User: The target is an S24 family peptidase from Chitinophagaceae, possibly a single domain of it: MRTNEPHRLSKIARSSPRKLVDRGDSGLCWDSGDSVDLHNFLTQNSIHVQLVRIVTNAMRPSGLHPGGIAVVDRGKPTKEGQVVHVRYNGHEVIRRLIKRAGQWLLVADDPRIEELLITDEDIVEKLGVVTAGIILLHNT

The starting design is an 86-residue minibinder: MEEEEEKIEFAVYFLINGKYIEVEFEIDSNNKIKILSMKDKDYTIKKIVKKIKIKDLTIYEVIFLDKDGEEITQNFPFSSKKRRKQ

Predicted structure:
Amino acid sequence: MRTNEPHRLSKIARSSPRKLVDRGDSGLCWDSGDSVDLHNFLTQNSIHVQLVRIVTNAMRPSGLHPGGIAVVDRGKPTKEGQVVHVRYNGHEVIRRLIKRAGQWLLVADDPRIEELLITDEDIVEKLGVVTAGIILLHNT
Amino acid sequence: MEEEEEKIEFAVYFLINGKYIEVEFEIDSNNKIKILSMKDKDYTIKKIVKKIKIKDLTIYEVIFLDKDGEEITQNFPFSSKKRRKQ
Repeated sequence: MRTNEPHRLSKIARSSPRKLVDRGDSGLCWDSGDSVDLHNFLTQNSIHVQLVRIVTNAMRPSGLHPGGIAVVDRGKPTKEGQVVHVRYNGHEVIRRLIKRAGQWLLVADDPRIEELLITDEDIVEKLGVVTAGIILLHNT
Repeated sequence: MEEEEEKIEFAVYFLINGKYIEVEFEIDSNNKIKILSMKDKDYTIKKIVKKIKIKDLTIYEVIFLDKDGEEITQNFPFSSKKRRKQ
């Protein structure tokens, strides 16, 4: 657990449902646990960029494939329609942020995956905005 | 016979205006990048620049043109560690 989180509340589950930060064998040698502060500093695009391994099919229609890497900008302001990396009631997820009928939702692009409603009783921490997804292609 | 030059094919899905634009790239053993395909009707790629290399990360800058001719810049890191032969 990243112990620097300031709002770890007792009602939040401690589990990490997606294992979004992962040191798997992707064939790409990204250090998934590193902050890329130097990268952000040099590119002028954001303060922090984090690489997060994608482990579910939730956002596959948007090119965020299981086994791929999400590029997460931790400093980018959140807006409707963006794909966001958040901790929702103790669980890290990557979902599209949608406002519907005055309510915010974390929606999967895969219609088989249940959407998550954001209510006043939910504990939601923004971890960043997903700006790109990277996946190795099989050589043919 | 054996691959004389290793090439890595990958796709990057860039977030532009709330949608992801898929671009397929190829990187050779000299970190030279090449566009293999792009499936979008509203955007074209003007230029790709290898910006800098920091340890094992190479930063690529992709400059898109939208339908109005305005430039949109996107960056992605790529690690070349796997290319080491041992």

Where do they meet?

Advisor: The binder's first strand pairs with a target strand: binder Glu9, Ala11, Tyr13 and Leu15 make backbone hydrogen bonds to target Leu137, Ile135, Gly133 and Thr131. All structures and binding effects discussed here are computed, not measured.

User: How does a mutant with Y13L, Y20W and K81M fare?

Advisor: It is predicted to bind worse, with no reliable placement on the target. Originally, Tyr13 hydrogen-bonds to target His65 and Tyr20 to the backbone of target Val130. Neither replacement has their hydroxyl, but the three substitutions cannot be separated.

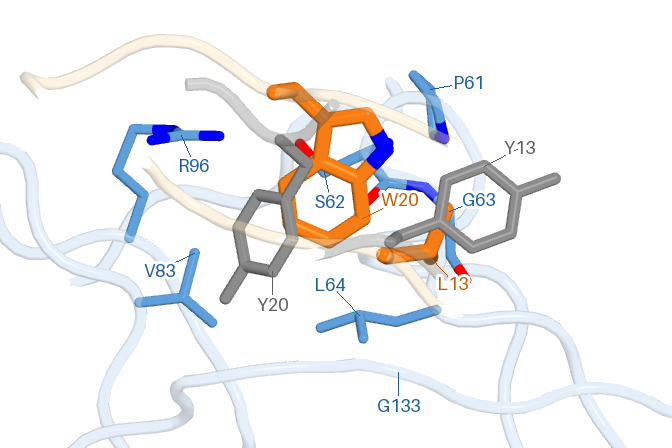
Y13L and Y20W overlaid on the earlier pose near target Ser62, Gly63 and Val83, with old side chains gray, new ones orange and target residues blue. Only one of the repeated predictions is pictured each time, with dashes for its possible hydrogen bonds; a bond that most other predictions lack is treated as absent in the text.

User: And Y20D with K81M?

Advisor: Predicted affinity falls, and the pose is uncertain. Aspartate puts a charge where Tyr20 rests on target Ser62 and Val83, which may be unfavorable, though K81M could also contribute.

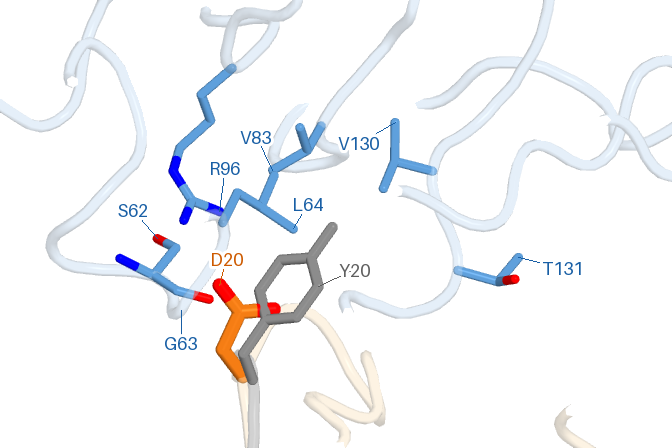
Y20D overlaid on the earlier pose near target Ser62, Val83 and Val130.

User: What about Y13W with L15V?

Advisor: The modelled interface deteriorates, leaving no dependable pose. Tryptophan may fit poorly where Tyr13 meets target Gly63 and His65, while valine has less reach than Leu15, which lies against target Thr131.

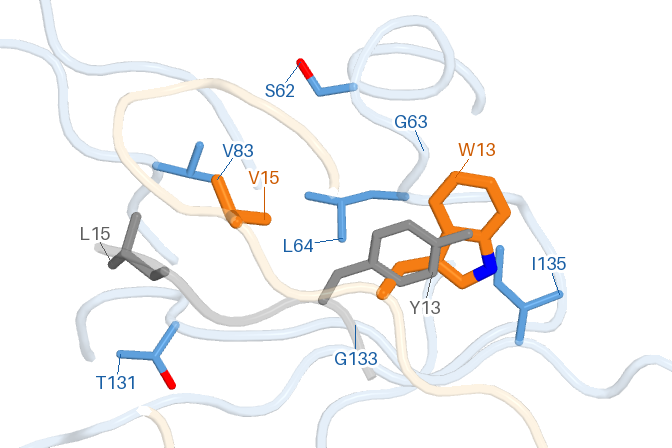
Y13W and L15V near target Gly63, Thr131 and Gly133.

User: K81E alone?

Advisor: This mutant is predicted to bind worse and has no clear docking position. Binder Lys81 has no stable target contact in the starting design, so contacts do not explain the cost of reversing its charge.

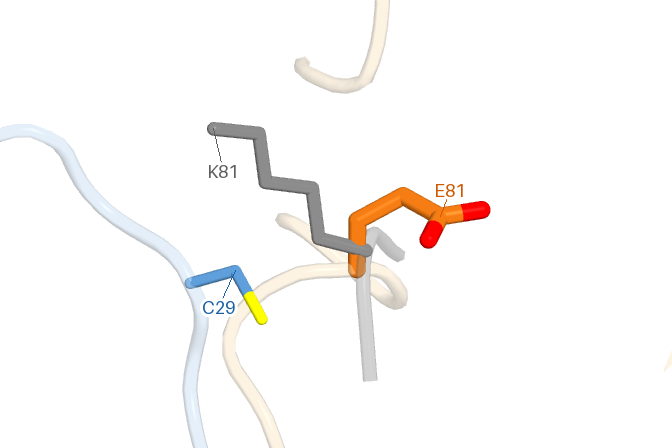
K81E overlaid on the earlier pose near target Cys29.

User: What do A11P, Y13F and L57F do?

Advisor: Predicted affinity falls, and placement is unresolved. Proline lacks the backbone NH for pairing with target Ile135, and phenylalanine lacks Tyr13's hydroxyl; either could matter. Binder Leu57 only grazes target Val36 beforehand.

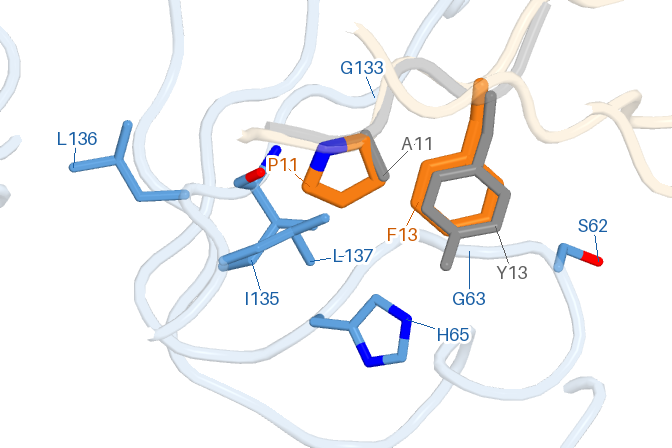
A11P and Y13F overlaid on the earlier pose near target His65, Ile135 and Leu137.

User: F78T with K81E?

Advisor: The modelled interface deteriorates, with no trustworthy pose. Threonine removes the ring that lies against target Trp30, but K81E is unfavorable by itself, so F78T's share is unknown.

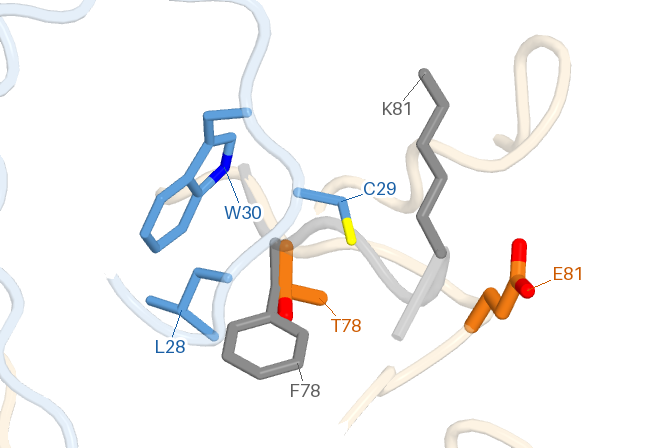
F78T and K81E overlaid on the earlier pose near target Cys29 and Trp30.

User: How about E24Y and N75F?

Advisor: The pair is predicted to bind worse, without a settled position. Binder Glu24 rests on target Leu137, while binder Asn75 has no lasting contact. Why the added rings hurt is unclear.

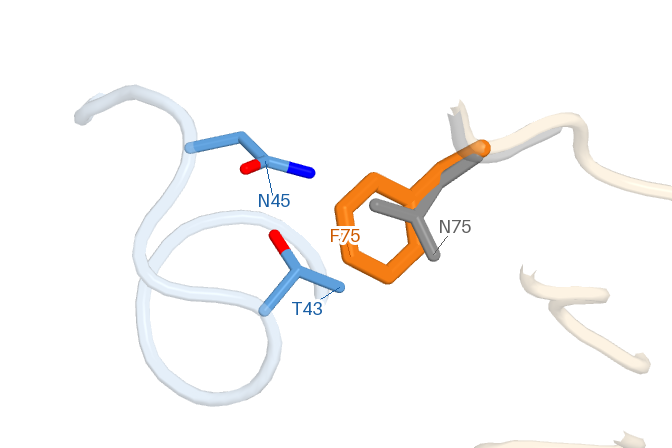
N75F overlaid on the earlier pose near target Thr43 and Asn45.

User: And E9N?

Advisor: Predicted affinity falls, and the pose is doubtful. Binder Glu9 both pairs with target Leu137 and leans on it. Asparagine can still make backbone bonds, so side-chain length or charge may matter.

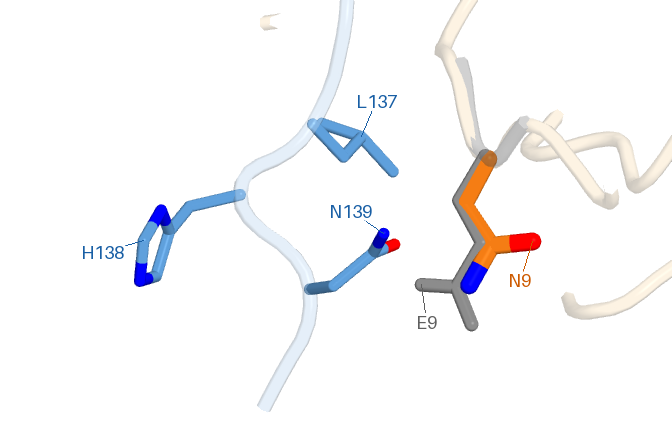
E9N overlaid on the earlier pose near target Leu137 and His138.

User: L15V with I52L?

Advisor: The modelled interface deteriorates, with no convincing placement. Binder Ile52 has no consistent target contact here. Both valine mutants fare worse, hinting that valine fits poorly beside target Thr131, although neither isolates it.

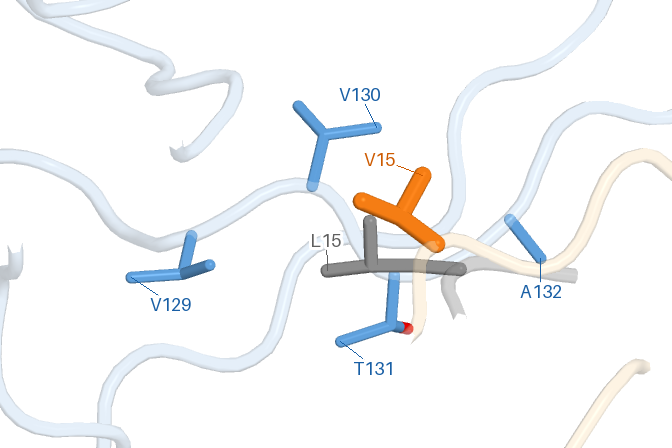
L15V near target Val130, Thr131 and Ala132.

User: What does K82F do?

Advisor: Predicted affinity rises sharply, and this mutant becomes the current lead. Lys82 has no stable contact, whereas Phe82 nestles against target Trp30, Leu51, Ile69 and Ile134, and its backbone hydrogen-bonds to target Arg53. Covering this hydrophobic patch with a nonpolar ring probably drives the gain. The pose shifts too: binder Leu57 reaches target Leu51 and binder Pro77 reaches target Val71, while binder Phe78 leaves target Trp30.

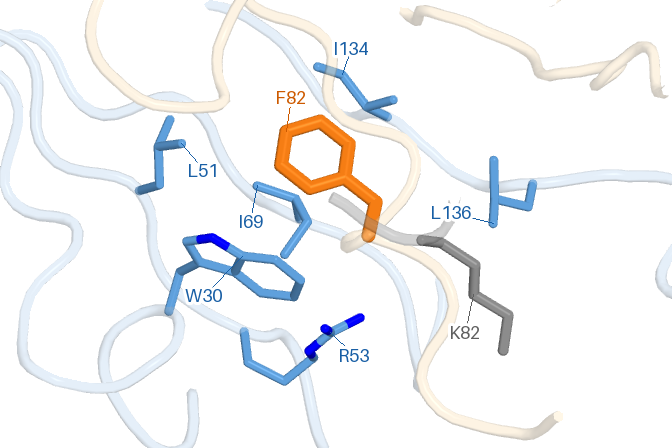
K82F near target Trp30, Leu51, Ile69 and Ile134, with the old binder overlaid on the new pose.

User: What if F10I, F82Y and R83F are added?

Advisor: That mutant is predicted to bind much worse than the current lead. Tyr82 retains target Trp30 and Leu51 but loses the bond to Arg53, and Phe83 takes over target Ile69 and Ile134. As the pose shifts, binder positions 10, 78 and 83 all leave target Leu136. The patch may prefer a ring without a hydroxyl, but F82Y is not isolated.

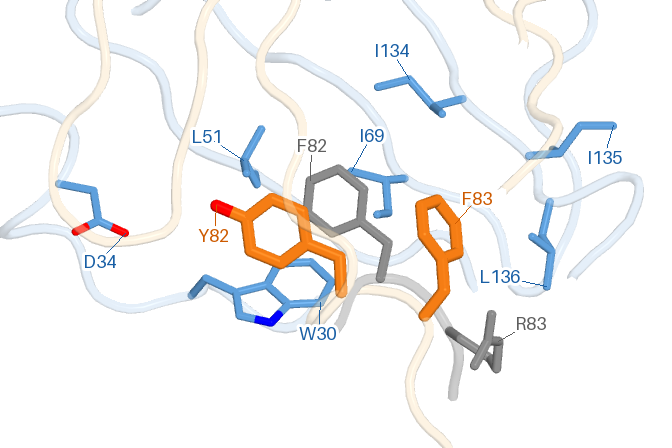
F82Y and R83F near target Trp30, Leu51, Ile69 and Ile134.

User: I52E by itself?

Advisor: The modelled interface deteriorates greatly. Neither side chain contacts the target consistently, yet the pose moves, separating binder Glu9 from target His138 and binder Phe78 from target Leu136. The effect may be indirect, with a charge unsettling this binder strand.

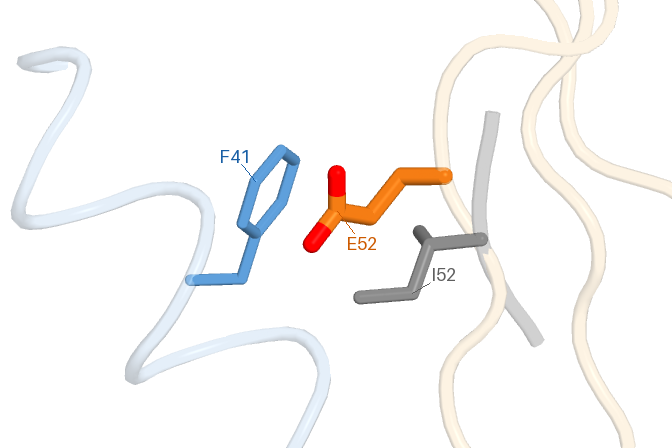
I52E near target Phe41.

User: E9F, A11Q and K81V?

Advisor: Predicted affinity falls steeply, and no reliable pose remains. Phenylalanine cannot reproduce Glu9's hydrogen bond to target His138, and glutamine may crowd target Leu137 where Ala11 fits. Binder Lys81 only brushes target Trp30 and Arg53 beforehand.

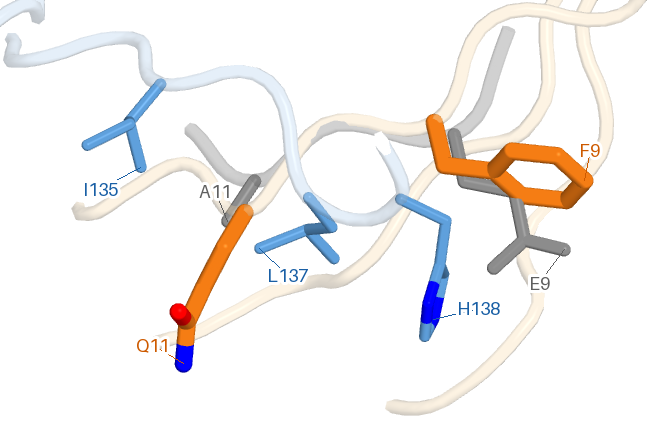
E9F and A11Q overlaid on the earlier pose near target Ile135, Leu137 and His138.

User: L15R with I54L?

Advisor: It is predicted to bind far worse, with its placement uncertain. A long, charged arginine may not fit where Leu15 meets target Thr131, though the change at Ile54, which skims target Leu38, could contribute.

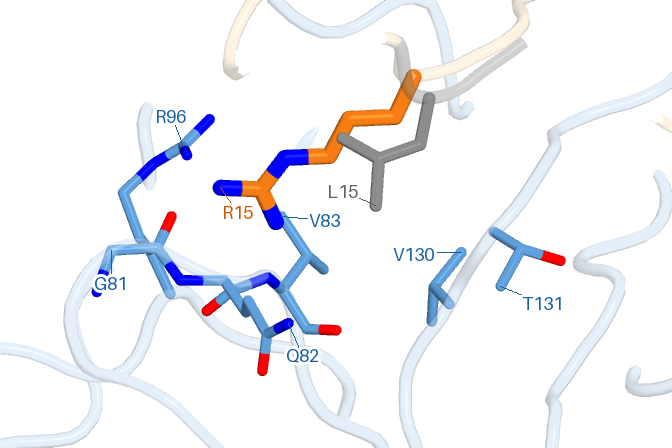
L15R overlaid on the earlier pose near target Val83, Arg96 and Thr131.

User: How do I8V, L57E and P77M fare?

Advisor: The modelled interface deteriorates severely and loses its defined pose. Glutamate brings charge to where Leu57 touches target Val36 and Leu51, and flexible methionine replaces Pro77 against target Leu51, Val71 and Ile134. Either could disrupt the packing; binder Ile8 hardly reaches target Leu136.

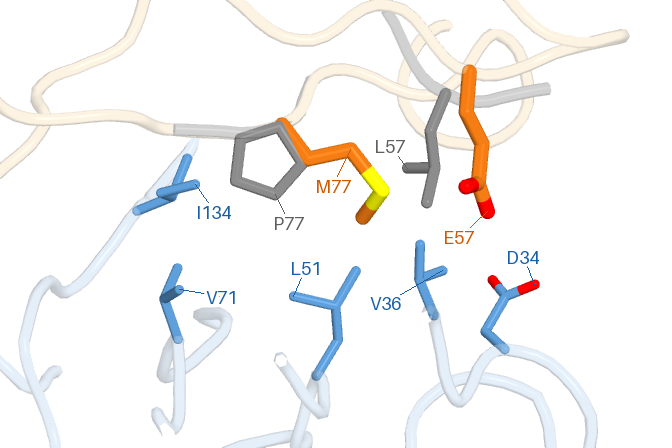
L57E and P77M overlaid on the earlier pose near target Val36, Leu51 and Val71.

User: And L15H, D56A and R83G?

Advisor: Predicted affinity rises, so all three carry forward in the current lead. His15 keeps leucine's contacts with target Thr131, adds packing on target Leu64 and Val83, and hydrogen-bonds to the backbone of target Ser62. A compact polar ring may suit this spot better than valine or arginine. Position 56 stays out of steady contact, and Gly83 largely gives up target Leu136. Histidine is a plausible contributor, but is not tested alone.

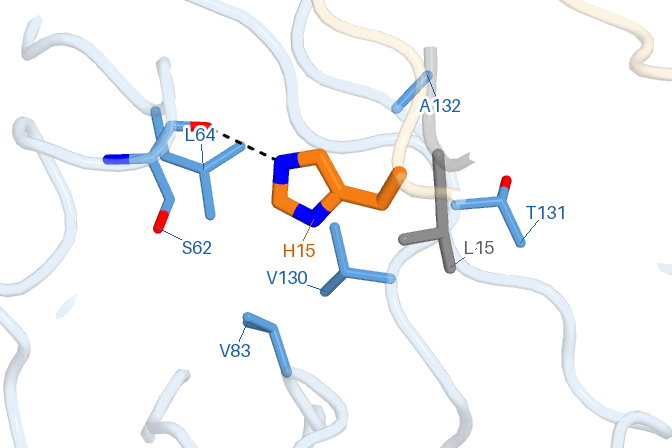
L15H near target Ser62, Leu64, Val83 and Thr131.

User: What about E6N, Y13H and E24T?

Advisor: The mutant is predicted to bind worse. His13 preserves the pairing with target Gly133 but loses tyrosine's packing and hydrogen bond with target His65. Thr24 scarcely reaches target Leu137, and position 6 has no stable contact either way. These losses apparently outweigh a new bond from binder His15 to target Val130's backbone.

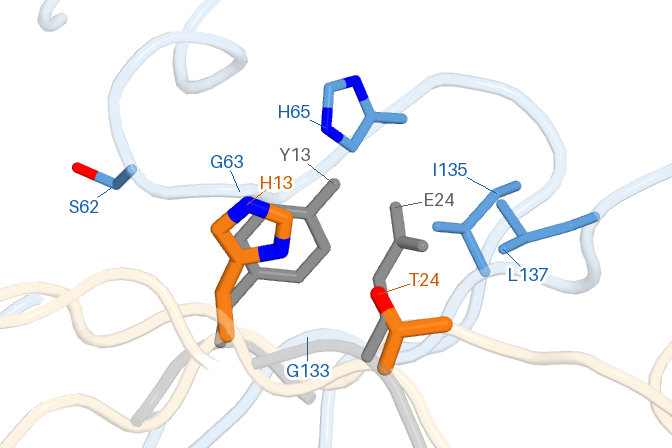
Y13H and E24T near target Gly63, His65 and Leu137.

User: Y20P with L57F?

Advisor: The modelled interface improves, making this the current lead. Phe57 keeps target Leu51 and trades Val36 for Asp34 and Leu38, plausibly filling more space. Pro20 touches target Ser62 as tyrosine does, and binder His15 gains the bond to target Val130's backbone. Neither substitution is isolated, but L57F's earlier poor result evidently depends on its accompanying substitutions or background.

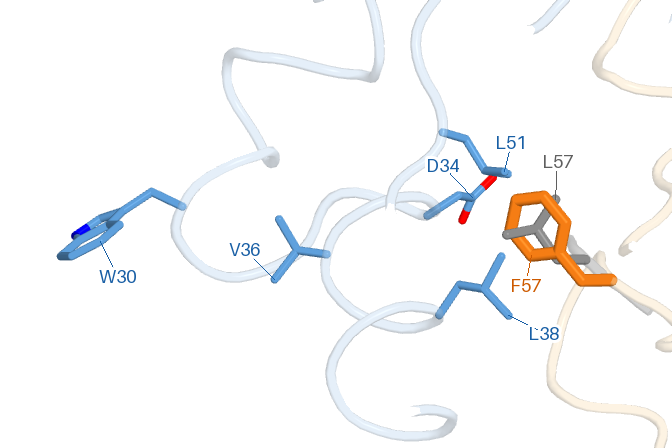
L57F near target Asp34, Val36, Leu38 and Leu51.

User: Which design is best overall?

Advisor: The one carrying L15H, Y20P, D56A, L57F, K82F and R83G, which has a confidently modelled interface and is predicted to bind far better than the start: MEEEEEKIEFAVYFHINGKPIEVEFEIDSNNKIKILSMKDKDYTIKKIVKKIKIKAFTIYEVIFLDKDGEEITQNFPFSSKFGRKQ

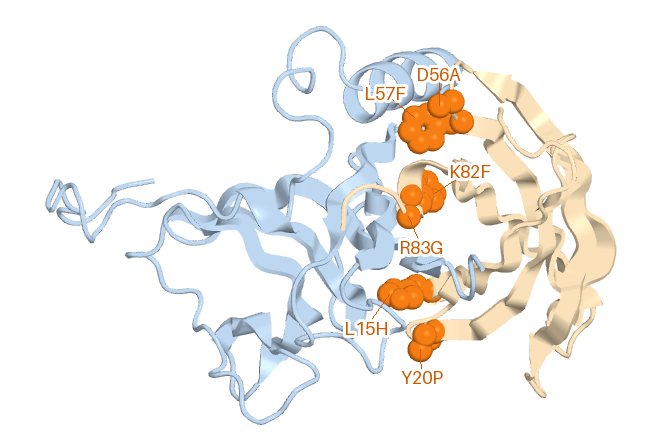
The final complex, with the target pale blue, the binder pale orange and side chains that differ from the start as orange spheres.

User: What does this target want from a binder?

Advisor: The predictions favor a strand paired with target Thr131 to Leu137, carrying glutamate at binder position 9, a small residue at 11, tyrosine at 13 for target His65, and histidine at 15 for nearby backbone hydrogen bonds.

They also favor nonpolar cover for target Leu51, Ile69, Val71 and Ile134. Binder Phe82 has the clearest support, joined by Phe57, Phe76 and Pro77, while binder Phe10 and Phe78 cover target Leu136. In the final model, binder Ile52 and Ile54 rest on target Phe41, and binder Lys55 and Lys81 form salt bridges with target Asp37 and Asp34, respectively.

The predictions argue against glutamate at binder positions 52 and 81, and asparagine at 9. More tentatively, because these come in combinations, they disfavor proline at 11, replacing Tyr13, valine or arginine at 15, negative charge at 57 and tyrosine at 82.